The target is small ribosomal subunit protein uS15.

Target sequence: MPITKEEKQKVIQEFARFPGDTGSTEVQVALLTLRINRLSEHLKVHKKDHHSHRGLLMMVGQRRRLLRYLQREDPERYRALIEKLGIRG

Starting binder: STEEIIEEMEKQVKEFLKSDEEAIRDLIVVVILYFDSQDLSEDMRRRLLRMLRAMANKSRELRRVVYEKLKGGDNPKVREVAEEFKPR

The predicted pose of the binder on its target:
Amino acid sequence: MPITKEEKQKVIQEFARFPGDTGSTEVQVALLTLRINRLSEHLKVHKKDHHSHRGLLMMVGQRRRLLRYLQREDPERYRALIEKLGIRG
Amino acid sequence: STEEIIEEMEKQVKEFLKSDEEAIRDLIVVVILYFDSQDLSEDMRRRLLRMLRAMANKSRELRRVVYEKLKGGDNPKVREVAEEFKPR
């Protein structure tokens, strides 16, 4: 379940908009996506971990809000981010 | 608690219906994952169906996603719900 420092740094570097970027919408969404995917896998095994289910629900909500914000502010960045993350489903 | 989680899911469904289909797909997965882990009461089954109908009605693709995720679960009572969303 735990995300390593190395995994986090790799995602930050991949999605950073400039050197040192740890907080842009793209980085935030990418880190949430890593956390969502990892927690989803955890819950397939640990099905009765209802605290983690609530956390997953909250993170999906957070990611939606950030994506809606980016879509409104910069549709080109939004499309690029969605394609890069594969969120299209 | 179970009731609090389901109430939050119901609230999020209403908000997510205003979003792009990609966001709705994410919520479908989370809802079904949760209910697959539960011993479904009649009340829980009714609430699950209500949420899934609202999301599935947004598009044929979302209906397909609902069907596939329900069928793919481990809980027989959740798989049973899939029959309502069978492709036609």

All structures and binding effects here are computed, so however plausible they seem, none has been measured.

## Step 1: E4I and E8V

In the binder's first helix, E4 grazes target R54, while E8 rests against L57 and M58. What happens with E4I and E8V?

Result: The pair is predicted to destabilize the complex greatly. I4 still grazes R54, but V8 loses M58 and hardly reaches L57. Valine may be too short, and both β-branched replacements suit a helix less well than glutamate.

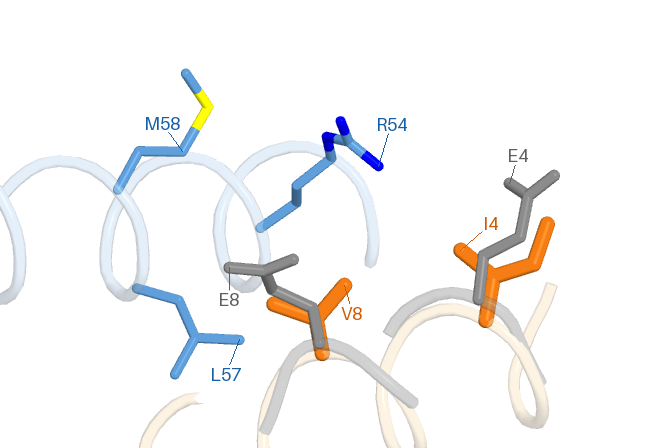
E8V and E4I near target R54, L57 and M58, with old side chains gray, new ones orange and target residues blue. Here and below, any dashes link polar atoms that lie close in one sampled model; some don't hold up in repeat predictions, and the text doesn't count them.

## Step 2: K18T and E22R

Binder K18 hydrogen-bonds through its backbone to target R68, and E22, in the second helix, lies against R88. How do K18T and E22R fare?

Result: Predicted stability is about the same. T18 only brushes target R64 and R68, while R22 meets R88 and G89. Neither original side chain seems essential.

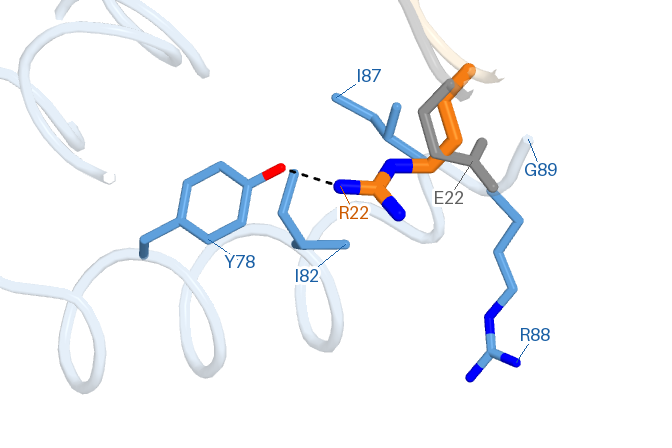
E22R near target I87, R88 and G89.

## Step 3: V13L and S19A

Binder V13 has no steady target contact, while S19, in a loop, hydrogen-bonds to target R64. What do V13L and S19A do?

Result: The predicted effect is negligible. L13 stays off the target, and A19 leans on R64 without the hydrogen bond. New contact between binder V30 and target V60 may help offset several lost polar links.

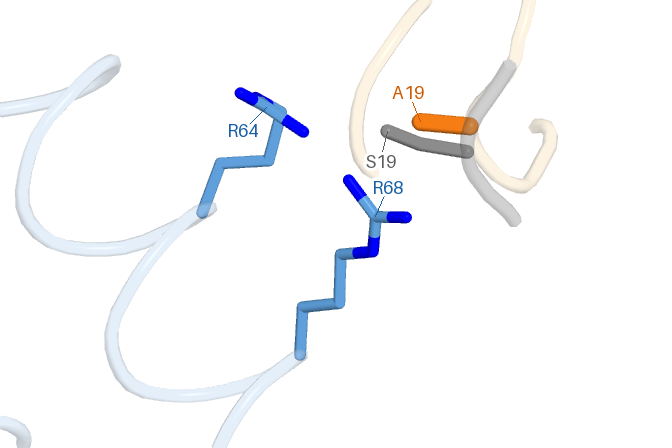
S19A beside target R64 and R68.

## Step 4: M9K and D20I

M9, in the binder's first helix, touches target L57, and loop residue D20 hydrogen-bonds to target Y78. What follows from M9K and D20I?

Result: Severe destabilization is predicted, and the binder has no reliable placement. Lysine brings charge to a hydrophobic contact, and isoleucine cannot make aspartate's hydrogen bond. Either could be responsible.

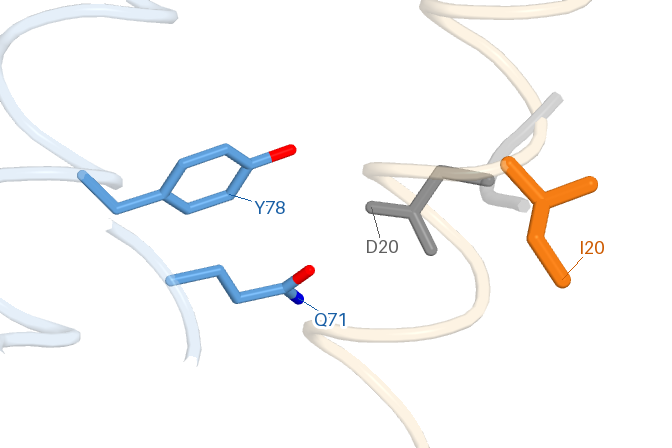
D20I near target Q71 and Y78.

## Step 5: D74S

Binder loop residue D74 forms a salt bridge with target K47. How does D74S compare?

Result: The complex is predicted to be about as stable. S74 hydrogen-bonds to K47, so a neutral polar partner appears sufficient.

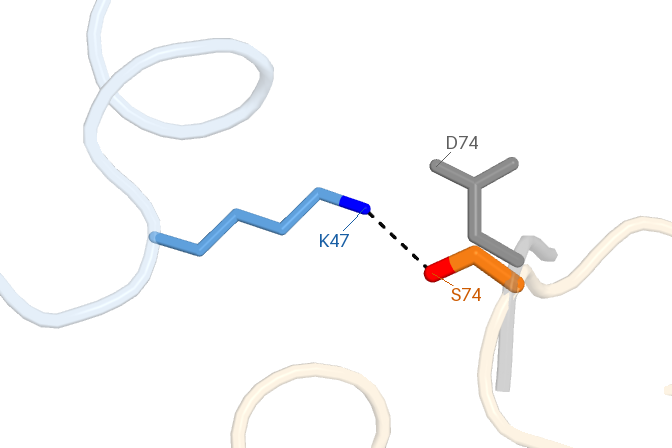
D74S beside target K47.

## Step 6: K18D and Y34Q

The backbone of binder K18 bonds to target R68, and Y34, in the second helix, sits against H53. What about K18D with Y34Q?

Result: Together they are predicted to destabilize the complex. D18 only skims target R64 and R68. Q34 keeps H53, but neighboring binder S37 and Q38 lose hydrogen bonds to target K48 and H50. The aromatic ring may support this region, though K18D could also contribute.

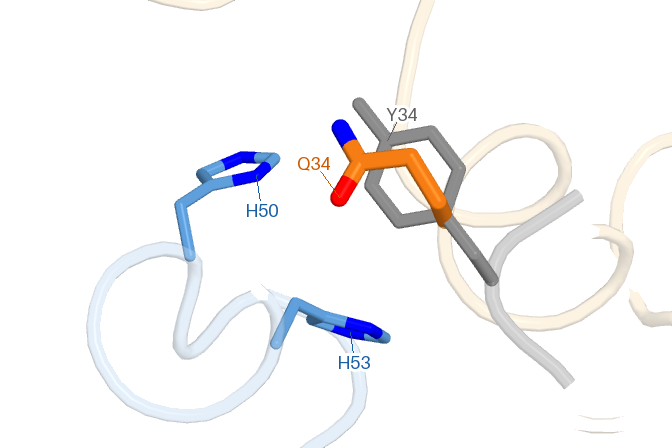
Y34Q near target H50 and H53.

## Step 7: L27Q and L33M

In the binder's second helix, L27 lightly touches target L57, and L33 nestles against L43 and H53. What changes with L27Q and L33M?

Result: The prediction is a destabilized complex. M33 keeps leucine's partners and Q27 brushes target L57 and V60, but binder V30 loses L57. A polar glutamine may sit poorly beside this hydrophobic patch, though its effect is not isolated.

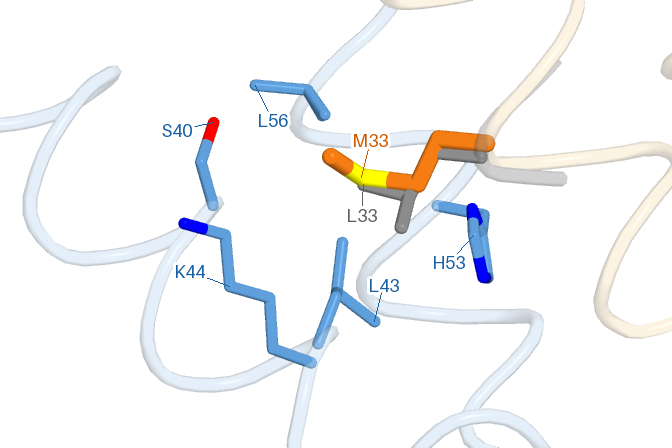
L33M near target L43, H53 and L56.

## Step 8: F16Y and V30L

Binder F16, in the first helix, covers target V60, G61 and R64. V30, in the second, meets L56 and L57. What comes of F16Y and V30L?

Result: These edits are predicted to destabilize the complex sharply, leaving its arrangement uncertain. Both enlarge side chains at the interface, so crowding is a plausible cause.

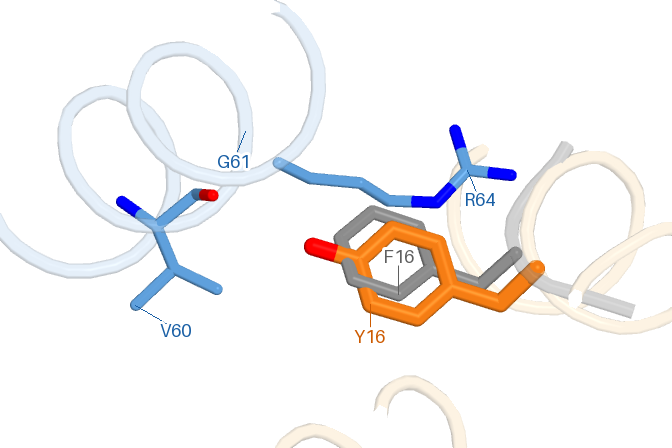
F16Y near target V60, G61 and R64.

## Step 9: L33Y and Q38E

Binder L33 contacts target L43 and H53, and loop residue Q38 hydrogen-bonds to H50. How does the complex respond to L33Y and Q38E?

Result: Destabilization is predicted, and the binder shifts. Y33 leaves target L43, meets K48 and H53, and hydrogen-bonds to H50, while E38 has no lasting partner. More distant contacts with target G61, R68 and R88 disappear, suggesting that the new fit costs more than it offers.

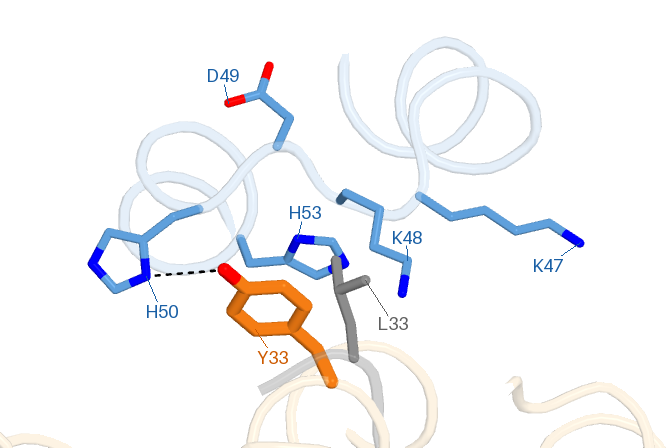
L33Y near target K48, H50 and H53, with the old binder laid onto the new pose.

## Step 10: D26F

D26, in the binder's second helix, forms a salt bridge with target R63. What does D26F do?

Result: It is predicted to destabilize the complex heavily, and no dependable pose emerges. In this sequence, the bulky ring apparently cannot make up for the lost charge pair.

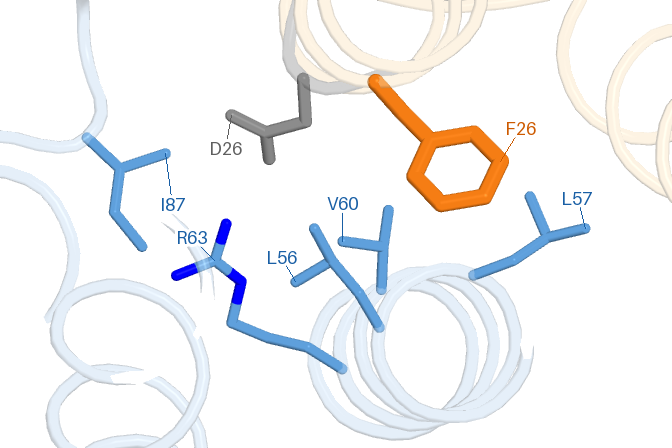
D26F near target V60, R63 and I87, with the variant laid onto the earlier design's pose.

## Step 11: I5F

Early in the binder's first helix, I5 rests against target R54. What is the effect of I5F?

Result: The edit is predicted to stabilize the complex, and this design replaces the starting binder as the baseline. F5 spans target H53, R54 and L57. Its broad face probably covers enough surface to outweigh the hydrogen bonds lost by binder Q12 and Q38.

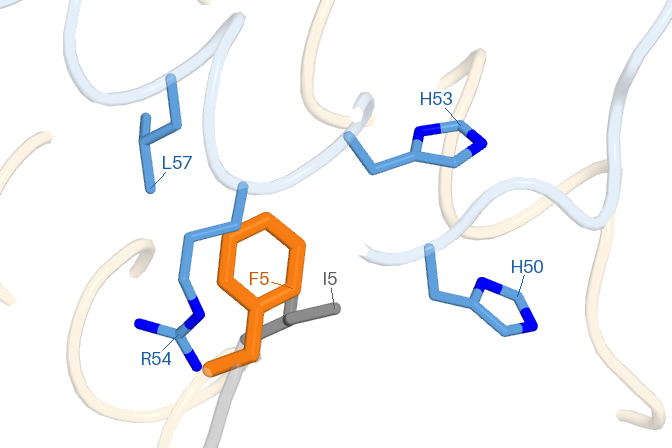
I5F beside target H53, R54 and L57.

## Step 12: F16T

Binder F16 lies across target V60, G61 and R64. How does F16T fare?

Result: Little change in stability is predicted, so F16 stays. T16 gives up V60 and G61 but hydrogen-bonds to R64, which binder A23 now also touches. These gains may balance the lost ring and nearby hydrogen bonds.

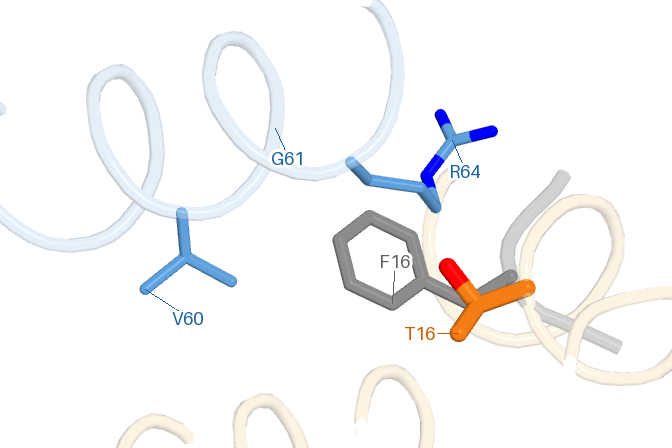
F16T near target V60, G61 and R64.

## Step 13: F5I and V30A

Binder F5 touches target H53, R54 and L57, while V30 meets L56 and L57. What happens with F5I and V30A?

Result: Predicted stability roughly matches the baseline, which is kept. I5 now touches target H50, A30 retains L56, and binder Q12 regains its hydrogen bond to the L57 backbone. That bond may compensate, but phenylalanine's advantage seems to depend on its surroundings.

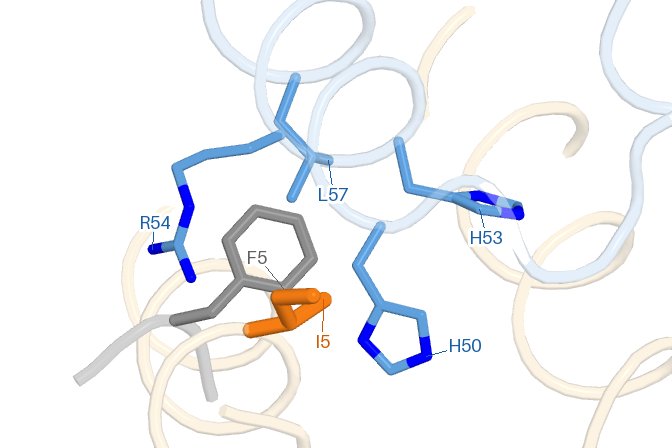
F5I near target H50, H53, R54 and L57.

## Step 14: F5W

The ring of binder F5 sits against target H53, R54 and L57. What does F5W do there?

Result: Tryptophan is predicted to destabilize the complex greatly. W5 reaches the same residues, but binder E8 and M9 both lose L57. The larger ring probably pushes its own helix away from the target.

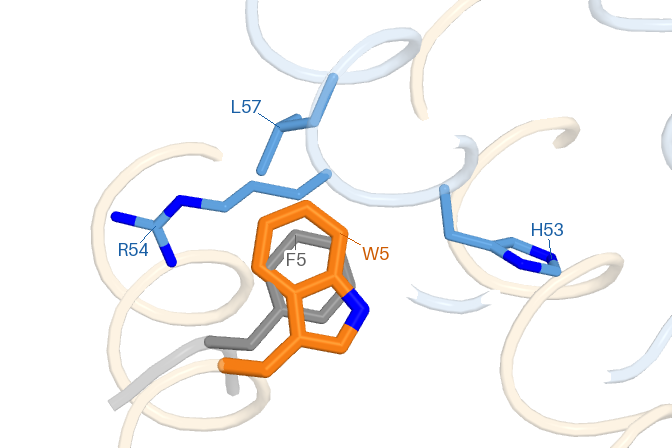
F5W beside target H53, R54 and L57.

## Step 15: E22L and D26F

In the baseline's second helix, E22 touches target I87, and D26 pairs with R63. What follows from E22L with D26F?

Result: The pair is predicted to stabilize the complex, and both edits join the baseline. L22 meets target I82, while F26 settles against T33, I36, V60 and R63. A turn apart, they plausibly form a continuous hydrophobic surface.

D26F alone was strongly unfavorable in step 10. It may need L22, but F5 has also arrived since then, and E22L is never tested alone.

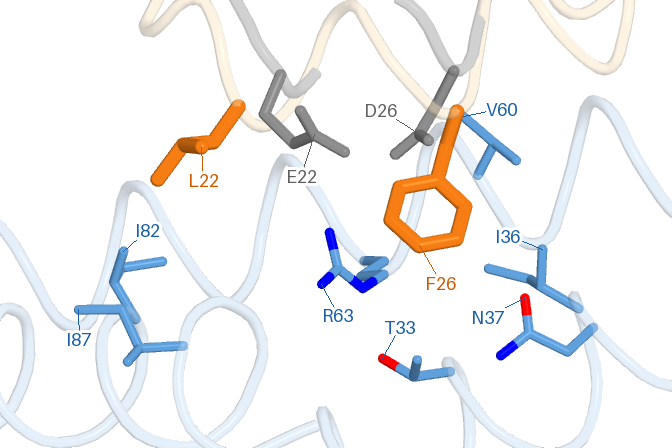
D26F and E22L near target T33, I36, V60, R63 and I82.

## Step 16: V30A and D74S

Binder V30 now contacts target L56, L57 and V60, and D74 pairs with K47. How do V30A and D74S compare?

Result: Predicted stability hardly moves, and neither edit is kept. A30 touches only L56, and S74 hydrogen-bonds to K47. Both positions seem to tolerate smaller side chains.

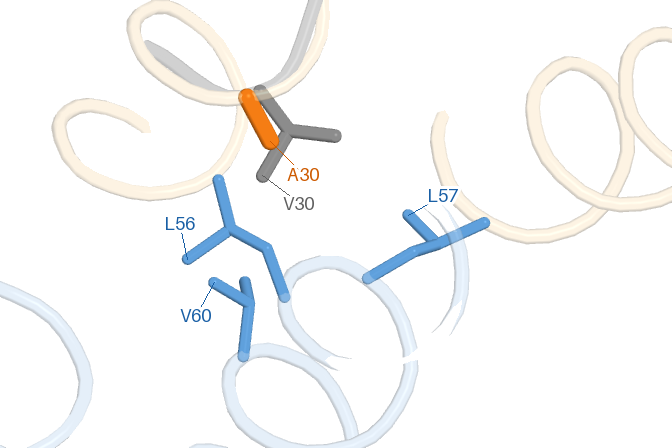
V30A near target L56, L57 and V60.

## What the predictions favor

The best design comes from step 15 and carries I5F, E22L and D26F. Its modelled interface is confident, and it is predicted to form a far more stable complex than the starting binder.

Final binder: STEEFIEEMEKQVKEFLKSDELAIRFLIVVVILYFDSQDLSEDMRRRLLRMLRAMANKSRELRRVVYEKLKGGDNPKVREVAEEFKPR

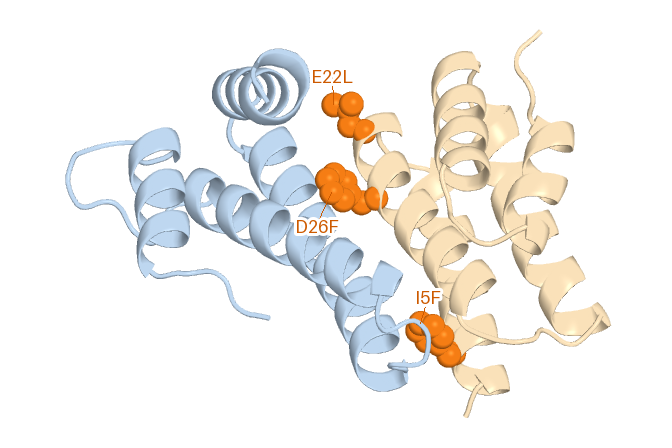
The final complex, with the target pale blue, the binder pale orange and changed side chains as orange spheres.

The predictions favor hydrophobic coverage of the target helix running from H53 to R64. Binder F5, E8, M9 and Q12 gather around target L57, with V30 alongside. Phenylalanine suits position 5, while tryptophan appears too large. In this background, binder L22 and F26 together extend the coverage to target T33, I36 and I82. Binder L33 and Y34 meet target L43 and H53, and the tested pairs that replace either fare worse.

Polar contacts allow more freedom. Target K47, also paired with binder D36, accepts aspartate or serine at binder position 74. Near target R64, binder position 16 accepts phenylalanine or threonine, and position 19 serine or alanine.

Avoid D26F as a lone edit to the starting binder. Paired edits also counsel caution about enlarging binder positions 16 and 30 together, shortening E8, removing D20's hydrogen bond to target Y78, or placing polar side chains at binder positions 9 and 27.